# Fitting a minibinder to a photolyase surface

How can a small protein cover exposed aromatic rings while also satisfying the charges around them? Rings favor close nonpolar company, whereas charged groups need water or a partner. That was the problem posed by this site on a DNA photolyase FAD-binding protein from Piscirickettsiaceae. Every structure and binding change here was computed, and none was observed in an experiment.

The target sequence: MRQVLPTQFASRSDLVAQVVAISPDLLSTDAMPANKPTDRAVSDILGGADEAELALQLWSVRDYGQTRNHLDGAVSGLSPYLRHGVLTPHQLQQACLAKLSLDESQKFLQQLSWRDYYHHIAQQYPEWLWQDVESYKTGFSVVDYAEDLPADVLAAQTPEAFINQLIEQLYTQGYLHNHARLYLASYLVHWRRVKWQVGARWMLRHLLDGDTASNNLSWQWVASTFSAKPYIFNLDNVVKFAGAVTTFDLTPANNPALDASYETLQLRLFPNLTAGE

The starting minibinder: MTIKEQIDKIVAESKDPLEALKRLGKLLADNDFDEDEADYLAETMKPAAKELVKTDDDEGVEMAIKFHIDMFMEYDTPVFDIAPLIRILKKR

Predicted complex (target, then binder):
């Protein structure tokens, strides 16, 4: 006889316990060390239609256009609810228009329409989701990239304090700002030389809003297998987009591999390429 | 010179939209933009990128698509609407 979840629960903890009892593998990640505090944790992001409605009401969309790429910017944080169908794009559009004029809303509404782009690519080229679209443009071949995540990455104990804080946020919240996803992917592929599929699978396992198409094509864009060049960043870039977040440790001594000019990083990370312009 | 002034200079000096997109693509790649600068770049090139996507000039279409993808991926700043891009993908 197949077990069926009840439709009512005494508490959130009761719900979690009953879900785990039916499917114990939901809390397990084969790639995460057993000593991580989040290996059996659930996210602090609360689910359900009432919580989605509250999050929608509290959303501060006004500053979106000016802060959207900053890690503390006025982004919705609503993508888990959209991913699981608890909120519709129409509801989000209506909430945006209720809070802002049409002019003020246009930038956000354009962004919302671009979610469909990766979906259309995945429909037409499903093989692109897990296969390199193009060769790496890093001077390395596929065999030069690691098939496993380094243990220090899995444990959030890399030499880079900022990277560790992003990994911890991924583990504890199941959410990262889109720009933070680019930073983490770039570090894994270009500093640690991890195969992008390995990093993409790991990130998908931990994201509440994990969409295979957008996640994987973005990892390829970072890696250069779906773009003209590898995406890299440095500590100055992080300060520009994350410096207002007081909990990040952006001290140069605590982020030594990131504390360099782009010219220096290009030579360090891609020694087999001809120097750029 | 500010990023906005460099954008203006490139547009004024370029002989056609394709040259402008190539030079602005390099400016984008070589610099860190804030949201205001990214918006300025997108609005400045939107008419040219939109026209290049519609043409039979493969280099112009490819450059417009790459410019749009880079602006979207790095700065969350779309340059033109999605429908022309979907049509181009469906022809491949």
């Amino acid at each position: 006889m197949r077990q069926v979840l009840p439709t009512q629960f005494a508490s959130r903890s009761d719900l979690v316990a009953q879900v785990v009892a039916i499917s114990p593998d939901l809390l397990s990640t084969d790639a995460m060390p057993a000593n991580k505090p989040t290996d059996r944790a659930v996210s602090d992001i609360l689910g359900g239609a009432d919580e989605a409605e509250l999050a929608l009401q509290l959303w501060s969309v006004r500053d979106y256009g000016q802060t959207r790429n900053h890690l503390d910017g006025a982004v919705s944080g609503l993508s888990p609810y959209l991913r699981h169908g608890v909120l519709t794009p129409h509801q989000l559009q209506q909430a945006c228009l209720a809070k802002l004029s049409l002019d003020e809303s246009q930038k956000f509404l354009q962004q919302l329409s671009w979610r469909d782009y990766y979906h259309h690519i995945a429909q037409q080229y499903p093989e692109w989701l897990w296969q390199d679209v193009e060769s790496y443009k890093t001077g390395f071949s596929v065999v030069d990239y690691a098939e496993d995540l380094p243990a220090d990455v899995l444990a959030a104990q890399t030499p880079e304090a900022f990277i560790n804080q992003l990994i911890e946020q991924l583990y504890t919240q199941g959410y990262l700002h889109n720009h933070a996803r680019l930073y983490l992917a770039s570090y894994l592929v270009h500093w640690r030389r991890v195969k992008w599929q390995v990093g993409a699978r790991w990130m998908l396992r931990h994201l509440l809003d994990g969409d295979t198409a957008s996640n994987n094509l973005s990892w390829q864009w970072v890696a250069s297998t779906f773009s003209a060049k590898p995406y890299i960043f440095n500590l100055d870039n992080v300060v520009k987009f994350a410096g207002a977040v007081t909990t990040f440790d952006l001290t140069p001594a605590n982020n030594p591999a990131l504390d360099a000019s782009y010219e220096t990083l290009q030579l360090r990370l891609f020694p087999n390429l001809t120097a750029g312009e | 010179m500010t990023i906005k002034e460099q954008i203006d200079k490139i547009v004024a000096e370029s002989k056609d939209p394709l040259e402008a997109l190539k030079r602005l693509g390099k400016l984008l790649a070589d610099n860190d933009f804030d949201e205001d600068e990214a918006d300025y770049l997108a609005e400045t090139m939107k008419p040219a990128a939109k026209e290049l996507v519609k043409t039979d000039d493969d280099e112009g279409v490819e450059m417009a698509i790459k410019f749009h993808i880079d602006m979207f991926m790095e700065y969350d700043t779309p340059v033109f609407d999605i429908a022309p891009l979907i049509r181009i993908l469906k022809k491949r």

The binder had 92 residues, so any higher number belongs to the target. Each design was built on, and compared with, the best one so far, the incumbent.

## Around the target's Trp114

The first design put tyrosine in place of Phe72 on helix 4 and, on helix 5, proline in place of Ile82 and methionine in place of Leu85. For this trio, the model expected binding to rise. Tyr72 stayed against the target's Trp114 and added a hydrogen bond to Gln111, something phenylalanine's ring has no hydroxyl to offer. Pro82 lay against Gln110, Ser113 and Trp114, and Met85 against Tyr117. The binder also shifted, and no one substitution could take the credit. All three were carried forward.

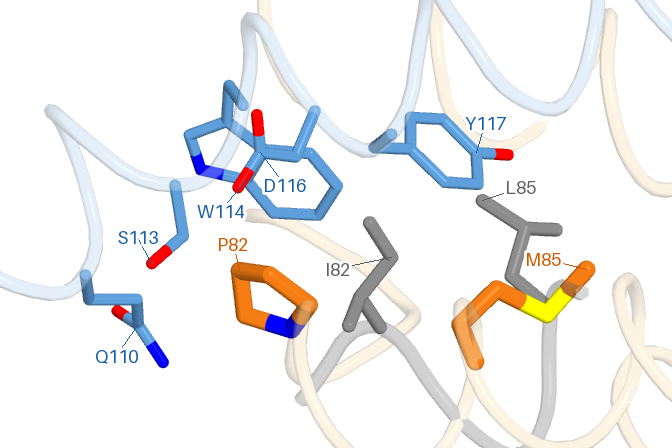
Proline in place of Ile82 and methionine in place of Leu85 near Trp114 and Tyr117, with old side chains gray, new ones orange and target residues blue. Each close-up shows one of several predicted models, with close polar atoms joined by dashes; the text counts only contacts that most of the models share.

With aspartate in place of Pro78, in the loop before helix 5, predicted affinity turned out higher. Proline had rested on the target's Trp114, while aspartate formed a salt bridge with Lys107, which also gained a hydrogen bond involving the binder's Asp76. Charge pairing probably suited this spot better, and this design became the incumbent.

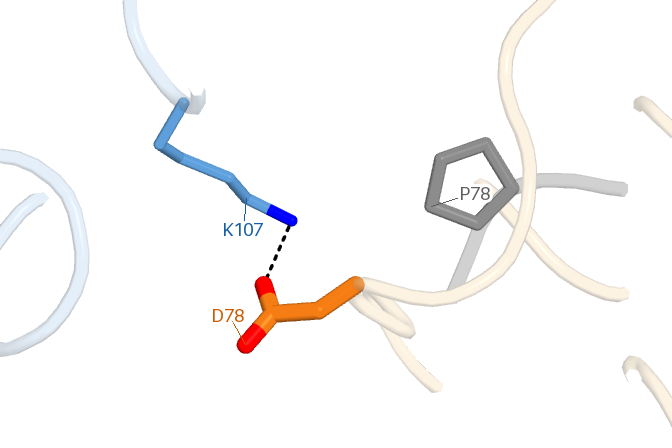
Aspartate in place of Pro78 beside the target's Lys107, with the old binder overlaid on the new pose.

When isoleucine returned in place of Pro82, the modelled complex was weaker. Proline had touched the target's Ser113, Trp114 and Tyr117; isoleucine met Gln110 and Trp114 in an altered pose. The compact ring may have seated helix 5 better, and it stayed.

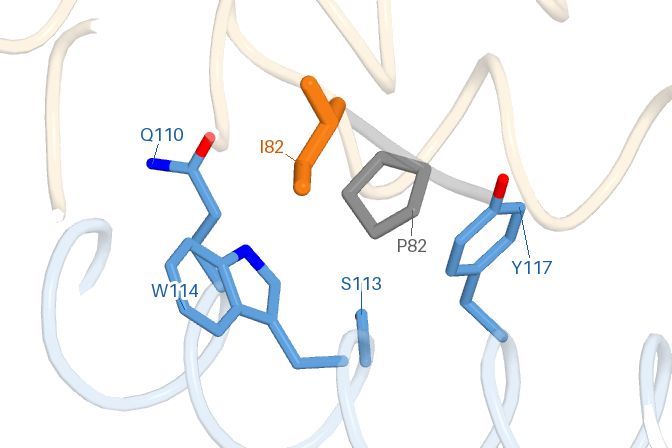
Isoleucine in place of Pro82 among the target's Gln110, Ser113, Trp114 and Tyr117.

## Helix 4 and its neighbors

Given phenylalanine in place of Ile69, leucine in place of Tyr72 and tryptophan in place of Asp78, the binder's hold was predicted to loosen greatly. Phe69 reached further across the target, to Trp221, and Trp78 lay against Trp114, but the Gln111 hydrogen bond and Lys107 salt bridge vanished. Extra nonpolar contact apparently could not replace them.

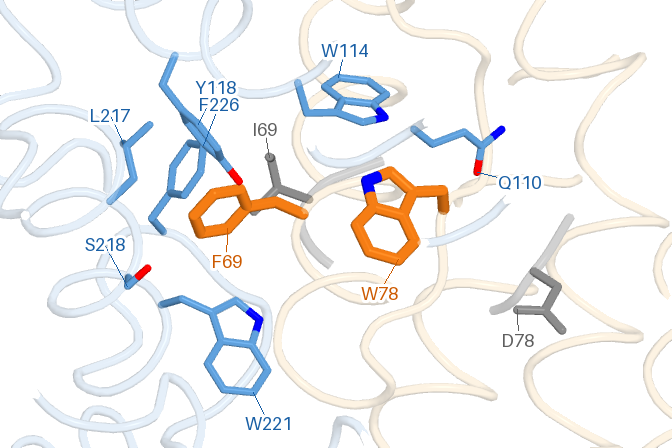
Phenylalanine in place of Ile69 and tryptophan in place of Asp78, with the target's Trp114, Tyr118, Trp221 and Phe226.

For leucine in place of Asp58 on helix 4, the model expected binding to fall sharply. Aspartate had only grazed the target's Tyr125, and leucine found no lasting partner. The binder moved, but the local contacts did not explain so large a loss.

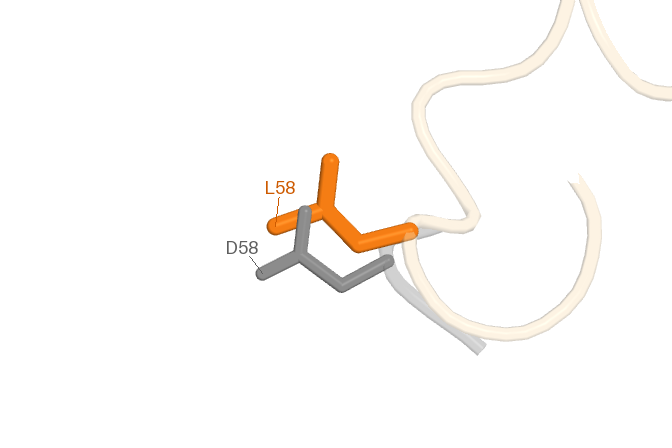
Leucine in place of Asp58, with the old binder overlaid on the new pose and no target residue near enough to draw.

With arginine in place of Met73, also on helix 4, computed affinity turned out far lower. Methionine had nestled among the target's Leu182, Ser218 and Trp221. Arginine hydrogen-bonded to Ser218 but lost Leu182, and placing a charge in this largely nonpolar spot was probably costly.

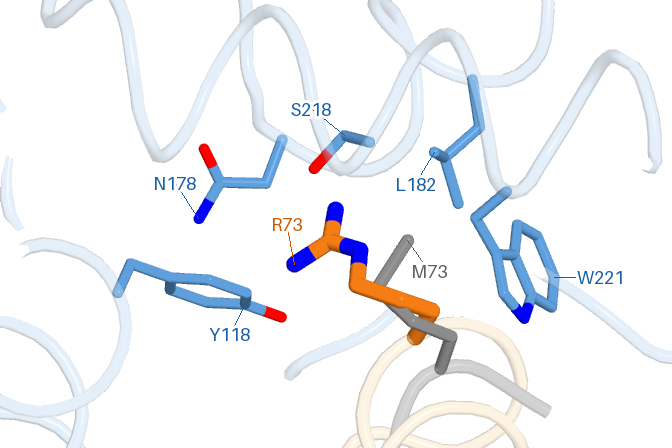
Arginine in place of Met73 near the target's Leu182, Ser218 and Trp221.

## Helix 5, the loops and the aromatic patch

When tyrosine went in place of the loop's Thr77, tryptophan in place of Pro82 and phenylalanine in place of Met85, the predicted complex was much weaker. Tyr77 made no stable contact, and the other two rings reached only the target residues their predecessors had. Meanwhile the binder's Asp78 lost its bridge to Lys107, perhaps because the added bulk disturbed the loop.

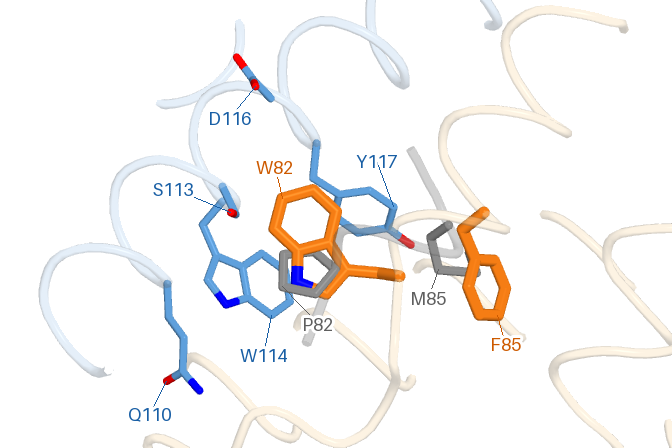
Tryptophan in place of Pro82 and phenylalanine in place of Met85, with the target's Ser113, Trp114 and Tyr117.

With alanine in place of Asp32 and lysine in place of Arg92, both outside the helices, the hold was expected to loosen greatly. Asp32 had paired with the target's Lys229, and Arg92 had leaned on Gln124. Alanine cannot form a salt bridge, but the model could not place this binder reliably, so the cause remained uncertain.

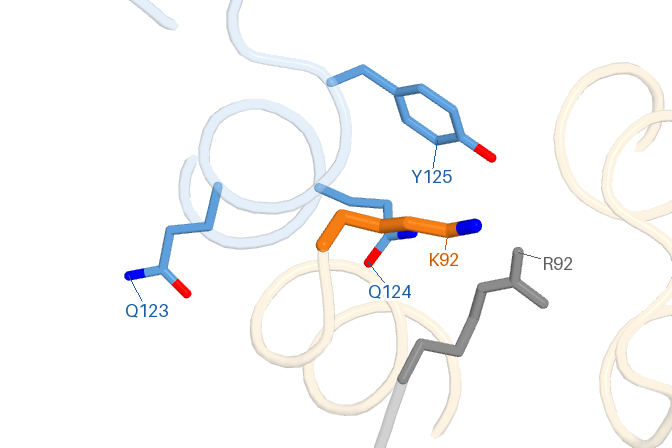
Lysine in place of Arg92 near the target's Gln124, with the variant overlaid on the earlier pose.

For threonine in place of Tyr72 and leucine in place of Met85, the model expected a steep fall in binding. Leucine still met the target's Tyr117, but threonine gave up Gln111, Trp114 and Tyr118. The missing ring seemed the likelier cause, though it was not tested alone.

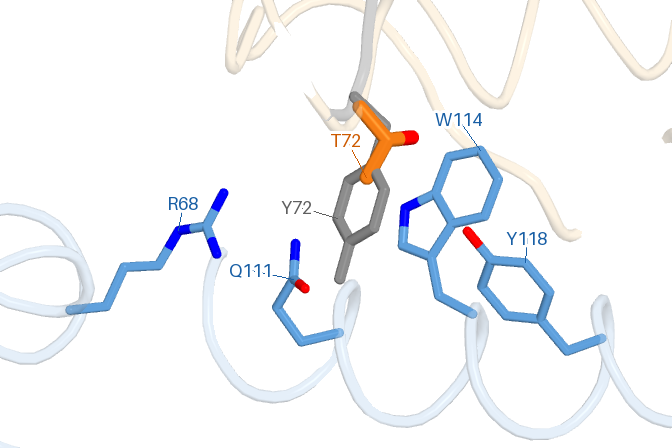
Threonine in place of Tyr72, with the target's Arg68, Gln111, Trp114 and Tyr118.

Predicted affinity with phenylalanine in place of Ile86 and valine in place of Leu89 came out far lower. Both original helix 5 residues had fitted against the target's Tyr117 and His120. Changing their shapes may have spoiled that fit, but no trustworthy pose emerged to show it.

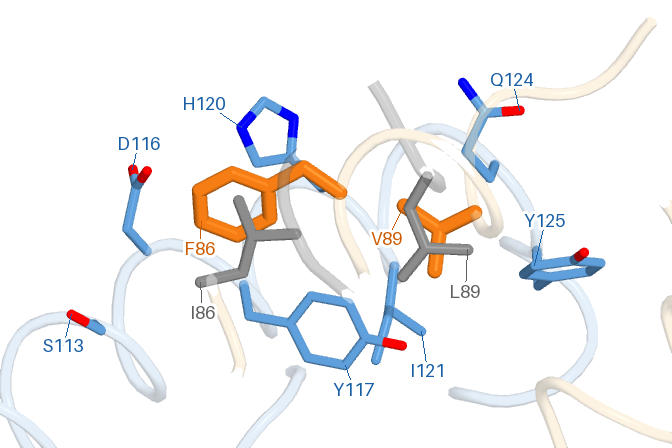
Phenylalanine in place of Ile86 and valine in place of Leu89, near the target's Tyr117 and His120.

When histidine was introduced in place of Asp30 on helix 2, with leucine in place of Val61 and isoleucine in place of Met73 on helix 4, the modelled complex was far weaker. His30 merely brushed the target's Gly276, and the other two kept their neighbors. The damage may have been indirect, since the binder's His68 lost its hydrogen bond to Tyr117 and Asp78 its salt bridge.

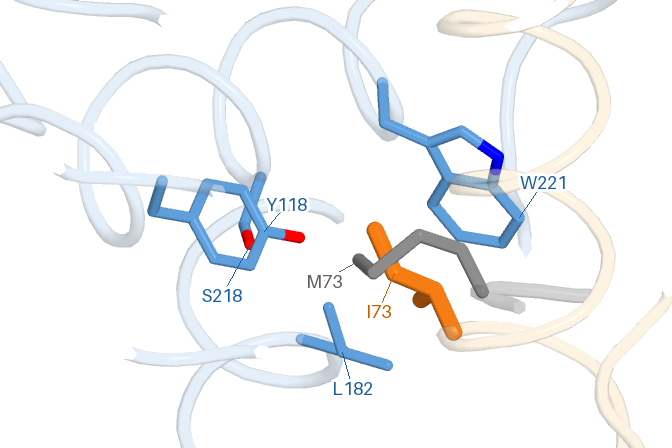
Isoleucine in place of Met73 among the target's Leu182, Ser218 and Trp221.

Given aspartate in place of Glu62 on helix 4, tyrosine in place of Asp78 and leucine in place of Ile86, the computed hold loosened. In a changed pose, the shorter Asp62 no longer reached the target's Tyr125 and Trp128, Tyr78 traded the Lys107 bridge for contact around Trp114, and Leu86 lost Ser113 and Asp116. Any of these could have contributed.

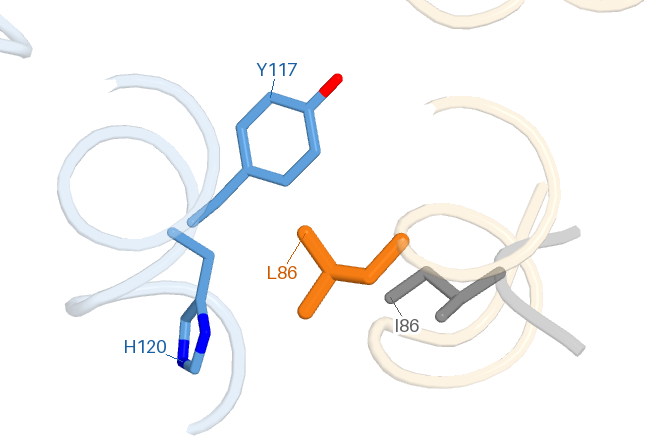
Leucine in place of Ile86 beside the target's Tyr117 and His120, with the old binder overlaid on the new pose.

For alanine in place of Leu89 alone, the model expected binding to drop steeply. Leucine had covered the target's Tyr117 and His120, whereas alanine only skimmed Tyr117, Ile121 and Tyr125 as the binder resettled. A methyl group was probably too small to anchor this end of helix 5.

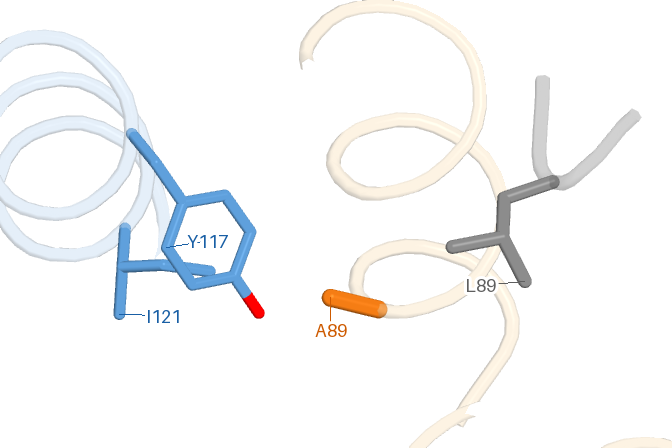
Alanine in place of Leu89 near the target's Tyr117 and Ile121, with the old binder overlaid on the new pose.

## The rim of the interface

With glutamate in place of Asp39 on helix 3, predicted affinity turned out lower. Neither acid engaged the target consistently. The bridge from the binder's Asp78 to Lys107 disappeared, for reasons the contacts did not reveal.

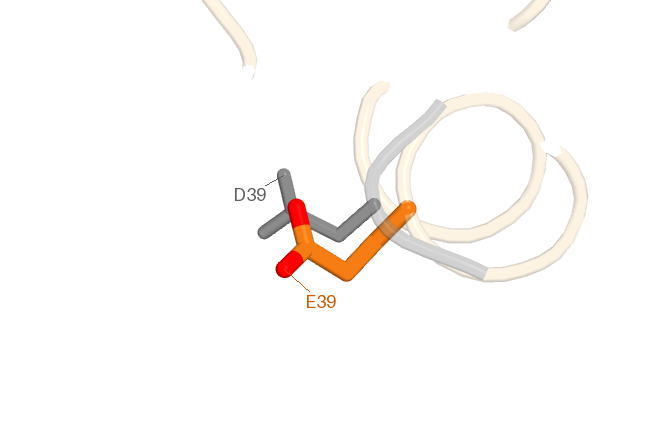
Glutamate in place of Asp39, with no target residue near enough to draw.

When glutamine went in place of Ala29 on helix 2, methionine in place of Ile65 on helix 4 and threonine in place of Leu89, the computed complex was much weaker. The binder moved, with Gln29 touching the target's Lys229 and Thr89 hydrogen-bonding to Tyr117. Met65, however, lost isoleucine's seat among Ile121, Tyr125 and Trp128. The new contacts apparently did not repay the lost nonpolar fit.

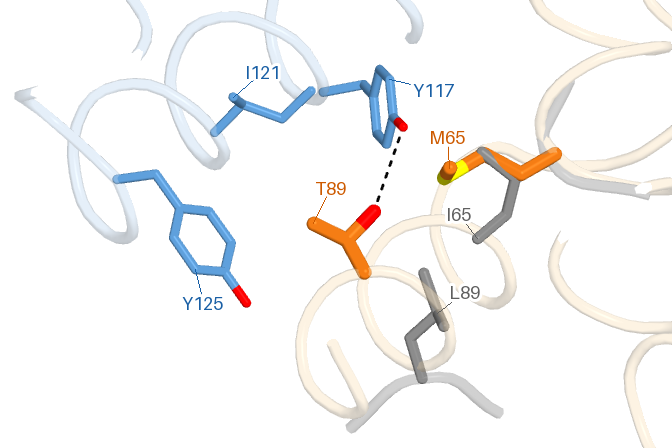
Threonine in place of Leu89 and methionine in place of Ile65 near the target's Tyr117, Ile121 and Tyr125, with the old binder overlaid on the new pose.

With arginine in place of Glu62 and tyrosine in place of Glu74, both on helix 4, the hold was predicted to tighten. Arg62 kept the target's Trp128, left Tyr125, reached Val133 and Phe226, and formed a salt bridge with Glu134, which glutamate could not do. Tyr74 kept Trp221, lay along Lys229 and hydrogen-bonded to its backbone. Either or both could have supplied the gain, and both were kept.

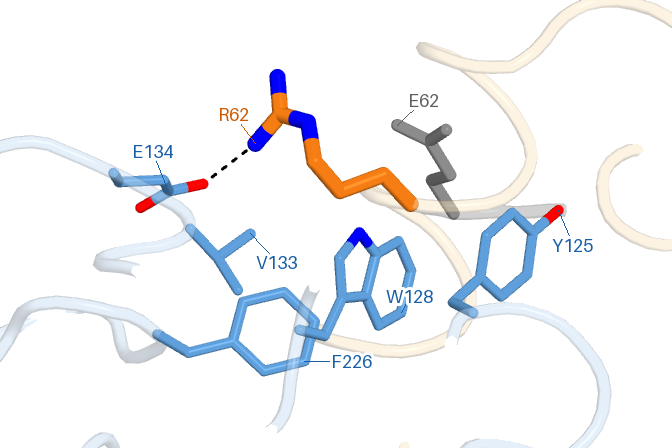
Arginine in place of Glu62, with the target's Trp128, Val133, Glu134 and Phe226.

## The whole interface

That design was the best overall, predicted to bind far better than the start, with a confidently modelled interface. It carried the substitutions to Arg62, Tyr72, Tyr74, Asp78, Pro82 and Met85.

Its sequence: MTIKEQIDKIVAESKDPLEALKRLGKLLADNDFDEDEADYLAETMKPAAKELVKTDDDEGVRMAIKFHIDMYMYYDTDVFDPAPMIRILKKR

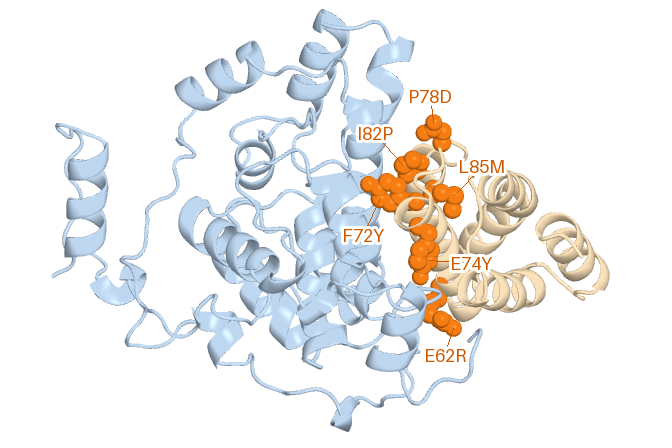
The final complex, with the target pale blue, the binder pale orange and side chains that differ from the start as orange spheres.

So what did this target want? The predictions favored a closely fitted nonpolar center on binder helices 4 and 5. Single substitutions supported flexible Met73 against Leu182 and Trp221, compact Pro82 against Trp114, and full-sized Leu89 against Tyr117 and His120. Combined substitutions suggested keeping branched Ile65 and Ile86, and Tyr72 with its ring and hydroxyl.

Around that center, the predictions favored complementary polar groups on the binder: most clearly an acid at 78 facing Lys107, and, as a pair, arginine at 62 facing Glu134 and tyrosine at 74 beside Lys229. They argued against a positive charge at 73, a small side chain at 89, leucine at 58, and added aromatic bulk that came at the cost of the Lys107 salt bridge.